The starting design is a 74-residue minibinder modeled against a DUF6292 domain-containing protein from Nocardiopsaceae.

Target sequence: MTDYGPPPIPVPYSPEWVRLPEPYVQAIAHKLTSRGVEVVDHWNDPMDPRDATVIVRGHAGGRLRFVWDEESGWRQGPMDANGWVPLHLTRYLRAGLLPAPTLVADLVEQVLDGSHEGVVERPRYRSFRDYGDALDGRLAAYAQGREPAG

Starting design: QDFIEKIFEKYSLKELLEMFKRVLKENNPEKKFIRKFKYIEELSKEADPEEEEDLKELLERLARYFFADLRRRQ

This is the structural model for those sequences.
Amino acid sequence: MTDYGPPPIPVPYSPEWVRLPEPYVQAIAHKLTSRGVEVVDHWNDPMDPRDATVIVRGHAGGRLRFVWDEESGWRQGPMDANGWVPLHLTRYLRAGLLPAPTLVADLVEQVLDGSHEGVVERPRYRSFRDYGDALDGRLAAYAQGREPAG
Amino acid sequence: QDFIEKIFEKYSLKELLEMFKRVLKENNPEKKFIRKFKYIEELSKEADPEEEEDLKELLERLARYFFADLRRRQ
Repeated sequence: MTDYGPPPIPVPYSPEWVRLPEPYVQAIAHKLTSRGVEVVDHWNDPMDPRDATVIVRGHAGGRLRFVWDEESGWRQGPMDANGWVPLHLTRYLRAGLLPAPTLVADLVEQVLDGSHEGVVERPRYRSFRDYGDALDGRLAAYAQGREPAG
Repeated sequence: QDFIEKIFEKYSLKELLEMFKRVLKENNPEKKFIRKFKYIEELSKEADPEEEEDLKELLERLARYFFADLRRRQ
């Protein structure tokens, strides 16, 4: 049996809601691969805040971790031995809360070639307490293979 | 009103981080919990008072999620 039409917006904190960012992250991984960037892995983590990780391989063979979260957008840095990015090495891309996959891919390439530094200060675009706002609709659009406006 | 809420009112963020770190270590947590704990722990190092209250709320929610997950495994 197939679903016709867009899926409804999941109830906050349901398993479906927790996984809602997955199609967005998949779109980014797809865009990066199409540009020849090696995506080593990607995954989503639950609330709070919902977040997602994309691991890429840099030009020198090291791994960089890019993390999106629903409050601050994308941040990145080199991974330590435990797979974490220490805060002092973390840089926020400041590309807004939910930048389009094309913009994210551009920024990833700039980070890899050393032309983008990012910033230390954590932006606060949104609170994890703001569930039921427009973000979920924007994320859900990626499940249908679409990029939302903005 | 409940036990977790009372504990989070009683202790500082630093004390709560230390307590929950032990809880995590004793219960063989999935990596997702470790990653979320580390994020809160790292932010706490330079948090101002307003950020500390936000981080306490995040930690409380993480704890509730973790304990619910543990019960589900039973």

The binder sits on the target with its third and fourth helices. From helix 3, R35 and K36 form salt bridges with target D45 and D51, while neighboring residues rest against target W84, L87 and R75. From helix 4, E51, D54 and E57 face the target's arginines R122, R124 and R129, and L58, R61 and Y65 line the target loop from P46 to P49.

All structures and binding outcomes here are computed predictions, not measurements. Each trial mutates the best binder so far, called the incumbent.

## Trial 1: K36M/D54Q/E57W

Binder K36 pairs with target D51 and hydrogen-bonds to the P49 backbone, while D54 and E57 both pair with target R129. The variant is a far poorer predicted binder, and the starting design stays. No reliable pose emerges, plausibly because all three replacements remove a charge that had a partner.

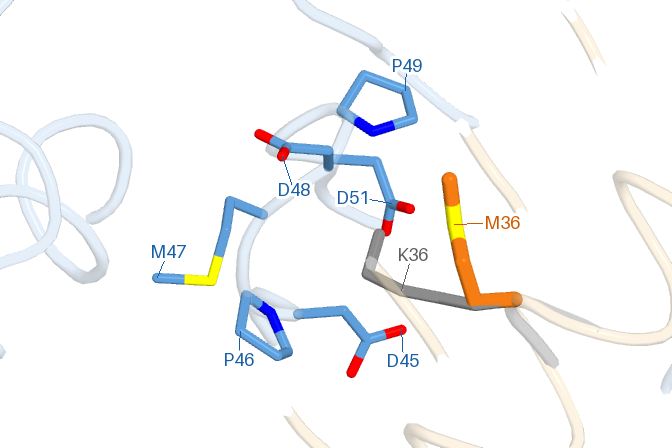
K36M overlaid on the starting pose near target M47, P49 and D51, with the old side chain gray, the new one orange and target residues blue. The close-ups each come from a single predicted structure, whose polar contacts are dashed; the text follows the consensus of the predictions, so the two can differ.

## Trial 2: D54E/L58A/R61H

On helix 4, D54 pairs with target R129, L58 lies against target D48, P49 and F128, and R61 engages target Y13, D48 and F128. This variant outperforms the starting design in silico by a wide margin and becomes the incumbent, carrying all three mutations forward.

E54 now bridges target R124 as well as R129 and leans on F128. A58 keeps contact with target D48 and F128, and H61 hydrogen-bonds to Y13 and D48. On helix 3, Y39 and E42 gain contacts with target L87. Glutamate's extra reach and the smaller side chains at 58 and 61 may let the binder seat better, though their contributions cannot be separated.

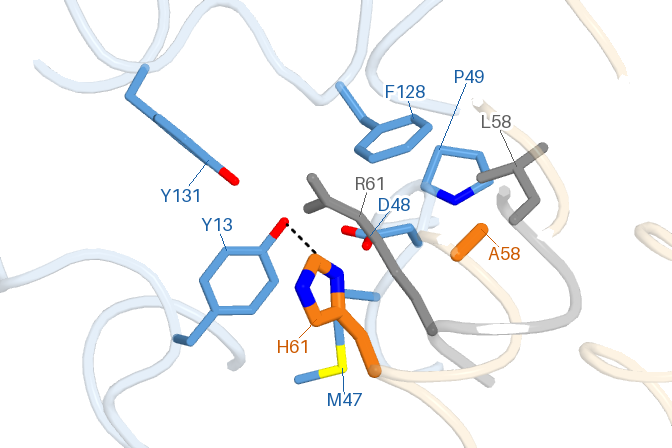
R61H and L58A beside target Y13, D48, P49 and F128.

## Trial 3: E46I/Y65F/A68E

Binder Y65 rests on target P46 and M47, whereas E46 and A68 have no lasting target contact. The variant is expected to be a much weaker binder and is dropped. Its placement is uncertain, and the old contacts do not explain the loss, since phenylalanine retains the ring at 65.

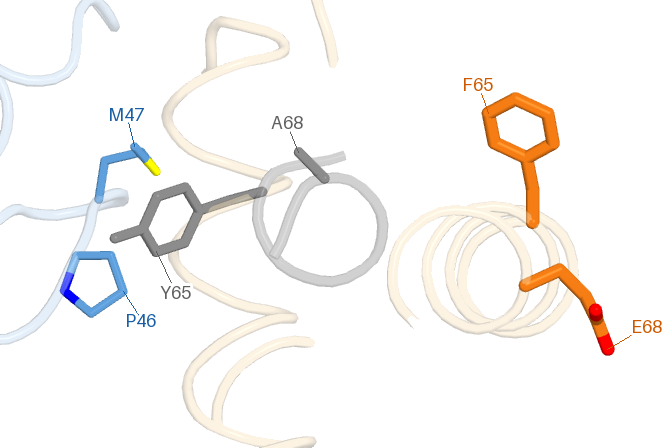
Y65F and A68E overlaid on the incumbent's pose, with target P46 and M47.

## Trial 4: K32N/K36Q/L43A

On helix 3, K32 touches target P46, K36 binds target D51 and the backbone of P46 and P49, and L43 meets target L87 and R122. The mutant underperforms badly in silico, leaving the incumbent unchanged. It finds no dependable pose. Glutamine cannot form lysine's salt bridge and alanine offers less surface than leucine, so either loss could matter.

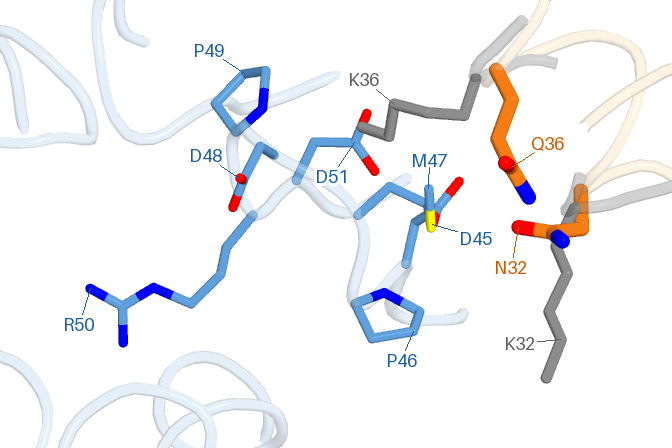
K36Q and K32N near target P46, P49 and D51.

## Trial 5: R35F/Y39F/Y65F

Binder R35 pairs with target D45 and lies against W43 and W84. Y39 contacts target P49, R75 and L87, and Y65 covers target P46 and M47. The result is a far poorer predicted binder, which is set aside. The model cannot place it with confidence. A phenyl ring might suit the tryptophans, but it would leave target D45 without its partner.

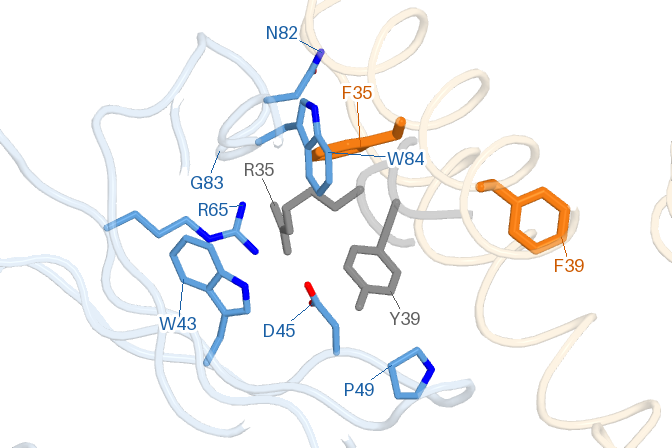
R35F and Y39F overlaid on the incumbent's pose, with target W43, D45, P49 and W84.

## Trial 6: I34Y/E42L/L43I

In the incumbent, I34 makes no persistent target contact, E42 hydrogen-bonds to the backbone of target L87, and L43 touches target L87 and R122. A much weaker binder is expected, and nothing is kept. No clear binding mode appears. Leucine cannot make glutamate's hydrogen bond, and β-branched isoleucine may fit the helix less well.

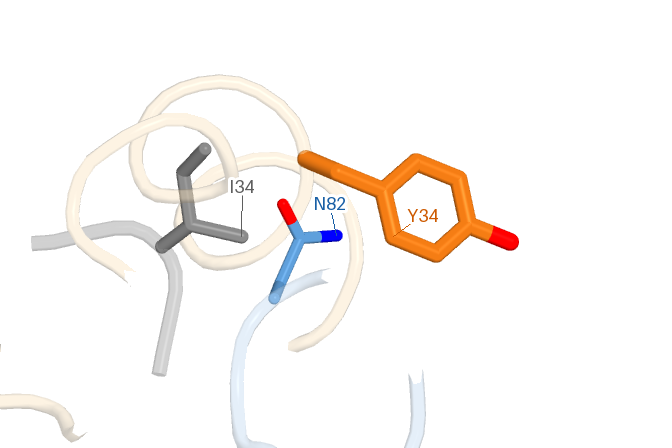
I34Y overlaid on the incumbent's pose, near target N82.

## Trial 7: Y39F/E54D/H61R

Positions 54 and 61 return to their starting residues, and Y39 loses its hydroxyl. E54 spans target R124 and R129, H61 hydrogen-bonds to target Y13 and D48, and Y39 meets target P49, R75 and L87. In silico, the variant underperforms heavily and is discarded. Its pose is unresolved. The starting design docks with D54 and R61, so Y39F may be responsible, or those residues may work poorly alongside A58.

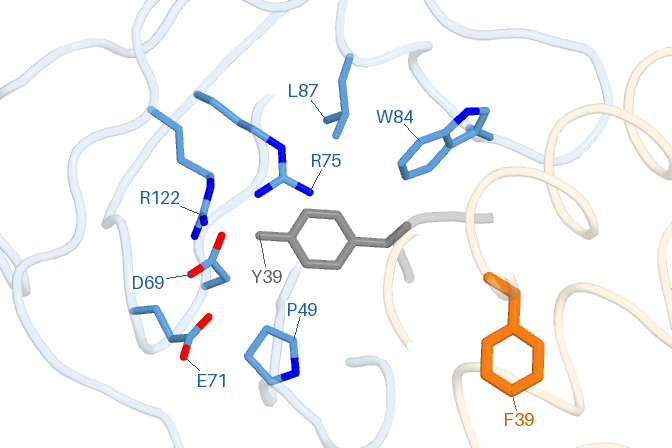
Y39F overlaid on the incumbent's pose, among target P49, R75, W84 and L87.

## Trial 8: Y39L/I40Y/E42W

Within helix 3, Y39 sits among target P49, R75 and L87, I40 only grazes target D48, and E42 holds the target L87 backbone. The incumbent stays, as this is a much poorer predicted binder. No settled complex forms in the model. Losing the ring at 39 while adding bulk at 40 and 42 probably spoils the shape of this face.

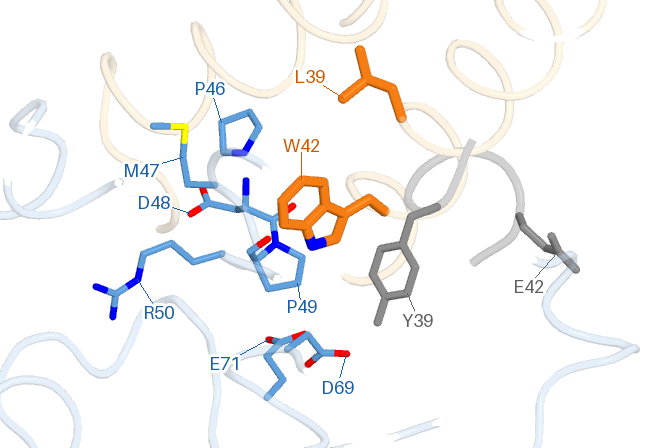
E42W and Y39L overlaid on the incumbent's pose, with target D48, P49, D69 and E71.

## Trial 9: R35Y/Y39W/E54Y

Aromatics replace R35, the partner of target D45, and E54, the partner of target R124 and R129. Y39, beside target R75 and L87, grows to tryptophan. The variant is expected to bind far more weakly and is not retained. Its position is doubtful, perhaps because rings cannot replace salt bridges on either helix.

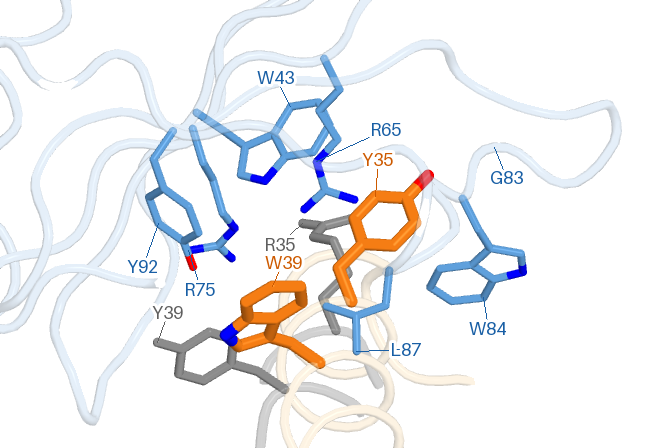
Y39W and R35Y near target W43, R75, W84 and L87.

## Trial 10: R35Y/E42V/A58R

Binder R35 pairs with target D45, E42 bonds to the target L87 backbone, and A58 sits against target D48 and F128. This combination greatly underperforms the incumbent in silico and goes no further. No trustworthy pose results. Besides the likely loss of polar contacts at 35 and 42, arginine may be too long for the space at 58.

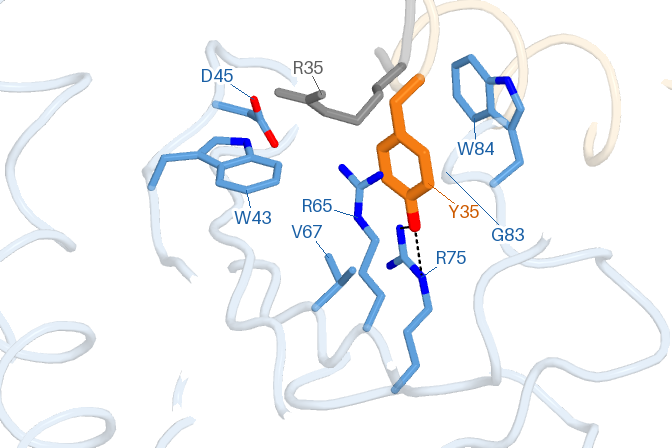
R35Y beside target W43, D45, R65 and W84.

## Trial 11: R35Q/L43P/E57D

Here R35 bridges to target D45, L43 meets target L87 and R122, and E57 contacts target F128 and pairs with R129. The mutant is a far poorer predicted binder, so the incumbent stands. Docking is uncertain. Proline may distort helix 3, glutamine lacks arginine's charge, and aspartate may fall short of target R129.

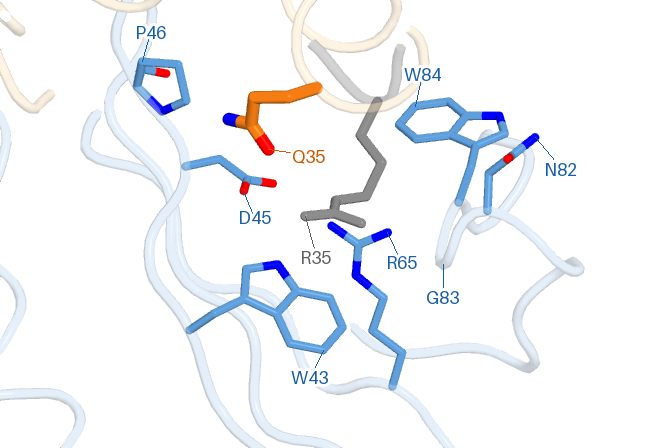
R35Q overlaid on the incumbent's pose, with target W43, D45 and W84.

## Trial 12: K32Q/K38N/E42R

Binder K32 touches target P46, K38 touches target W84, and E42 bonds to the target L87 backbone. The variant is expected to be a weaker binder and is not adopted.

Q32 and N38 preserve the old contacts. R42 still touches target L87 but hydrogen-bonds to T90 and the V85 backbone instead, while binder Y39 and L43 both lose L87. The new hydrogen bonds seem not to make up for looser packing around that leucine.

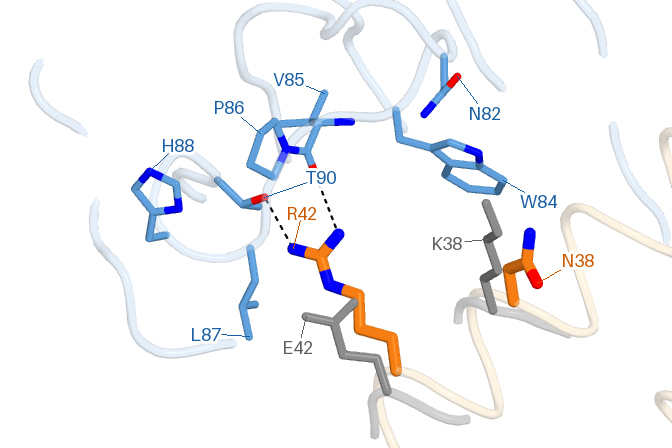
E42R and K38N near target W84, V85, L87 and T90.

## Trial 13: K31D/K38E/E54Q

K31 has no regular target contact, K38 leans on target W84, and E54 pairs with target R124 and R129. The variant underperforms sharply in silico, and the incumbent remains.

D31 stays out of contact and E38 still meets target W84, but Q54 merely brushes target F128 and R129. Binder E42 also loses its backbone hydrogen bond. Glutamine is about glutamate's size, which suggests that charge matters at 54, though the two charge reversals may contribute.

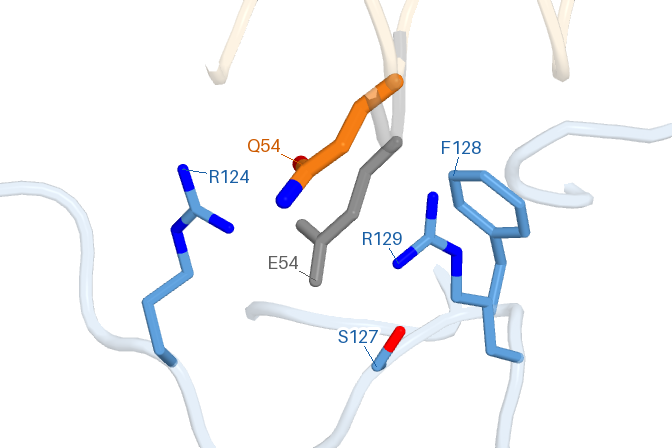
E54Q with target R124, F128 and R129.

## Trial 14: K31T/R35Y/K38M

Binder K31 makes no sustained contact, R35 engages target W43, D45 and W84, and K38 also meets W84. A much poorer predicted binder results, and it is dropped. Like every earlier variant lacking R35, it has no convincing pose, which points to the D45 salt bridge without isolating it.

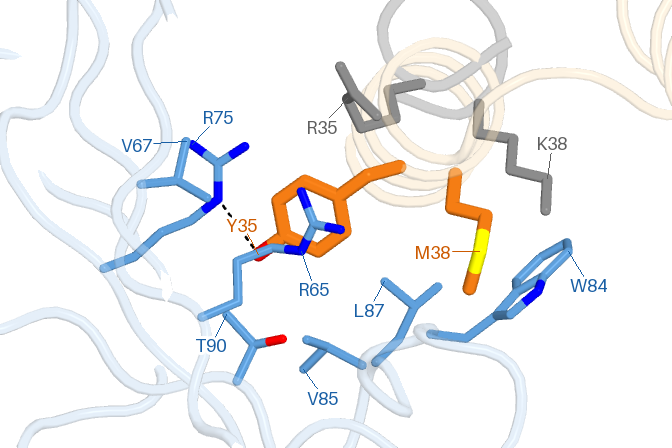
R35Y and K38M near target R65, R75, W84 and L87.

## Trial 15: Y39M/E57P/A58L

Y39 contacts target P49, R75 and L87, E57 pairs with target R129, and A58 faces target D48 and F128. The variant is expected to be a far weaker binder and is rejected. The model leaves its orientation undecided. The starting design accommodates L58, so a proline within helix 4 or the missing ring at 39 is a likelier cause.

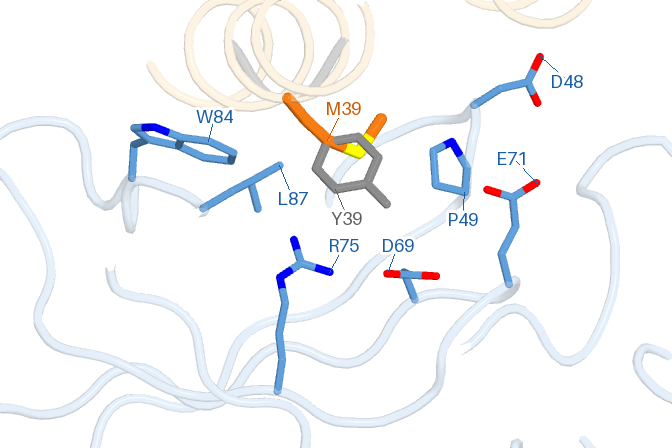
Y39M overlaid on the incumbent's pose, with target P49, R75, W84 and L87.

## Trial 16: E52K/Y65F/A68E

Of these helix 4 residues, only Y65 steadily touches the target, at P46 and M47. The variant outperforms the incumbent in silico and replaces it, with all three mutations retained.

F65 keeps the same contacts, so the hydroxyl appears dispensable. K52 and E68 stay off the interface, while binder E42 gains a hydrogen bond to target W84. The mutated residues' own contacts do not explain the gain. Trial 3 shares Y65F/A68E, so the contrast comes from E46I there, E52K here, or both.

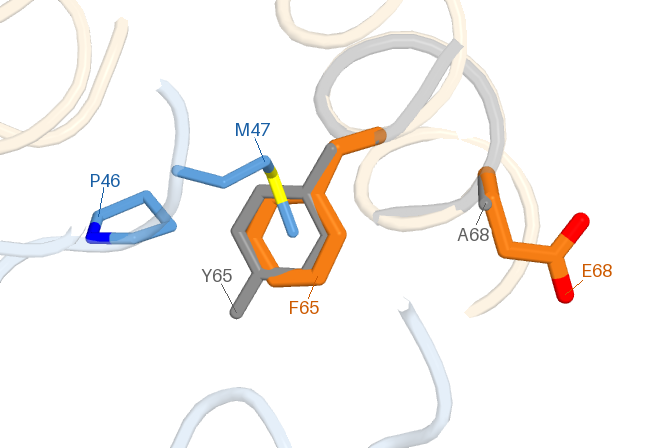
Y65F and A68E with target P46 and M47.

## Trial 17: K32R/E51K/A58Y

In the new incumbent, K32 touches target P46, E51 pairs with target R122, and A58 rests against target F128. This mutant is a far poorer predicted binder and is left behind. It cannot be placed reliably. Lysine at 51 would be expected to repel target R122, and tyrosine may overfill the space at 58.

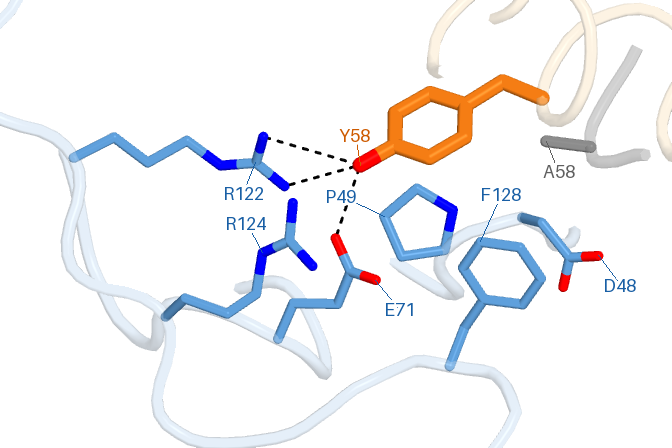
A58Y among target D48, P49, R122 and F128.

## Trial 18: K36R/E53S/E57L

Binder K36 engages target D51 and the P46 and P49 backbone, E53 skims target R129, and E57 pairs with R129 while touching F128. The variant underperforms by a large margin in silico, and the incumbent holds.

R36 keeps the salt bridge and backbone bonds but loses contact with target M47 and D48. S53 has no stable contact, and L57 only grazes target D48 and R129. Binder K38 and Y39 lose target W84 and P49, respectively, although R35 and F65 gain packing against target D45 and P15. Removing acidic side chains near target R129 is a plausible cause, perhaps compounded by arginine's bulk at 36.

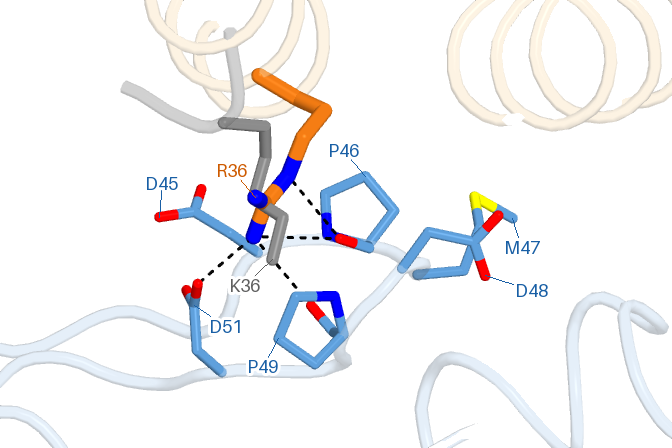
K36R beside target P46, M47, P49 and D51.

## What the target wants

The best design comes from trial 16 and carries E52K/D54E/L58A/R61H/Y65F/A68E. It is expected to be a much stronger binder than the start, with a confidently modeled interface.

Final design: QDFIEKIFEKYSLKELLEMFKRVLKENNPEKKFIRKFKYIEELSKEADPEEKEELKEALEHLARFFFEDLRRRQ

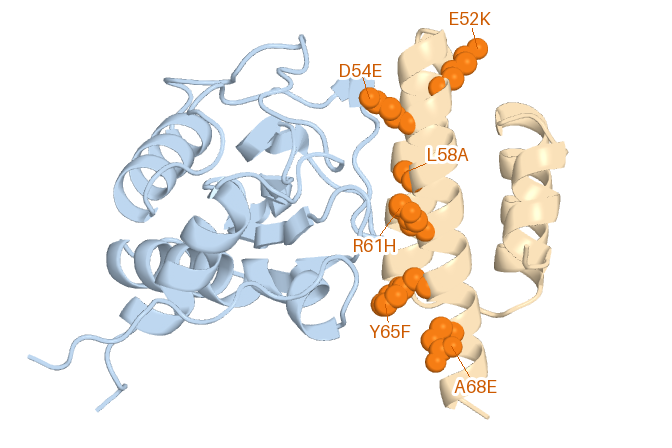
The final complex, with the target pale blue, the binder pale orange and side chains that differ from the start as orange spheres.

Every trial combines mutations, so preferences at single positions are inferences. The predictions favor matched charges: binder R35 and K36 against target D45 and D51, and glutamates at 51, 54 and 57 against the target's R122, R124 and R129 patch.

On helix 3, they also favor tyrosine at 39 and leucine at 43 around target L87, with glutamate at 42 hydrogen-bonding to target W84 and the L87 backbone. Binder positions 32 and 38 keep their contacts with several side chains and seem less specific. On helix 4, the favored set is a small residue at 58 against target F128, histidine at 61 between target Y13 and D48, and an aromatic ring at 65 over target P46 and M47.

The predictions argue against neutralizing or reversing the paired charges, trading polar contacts for hydrophobic bulk, crowding position 58, and putting proline in either interface helix.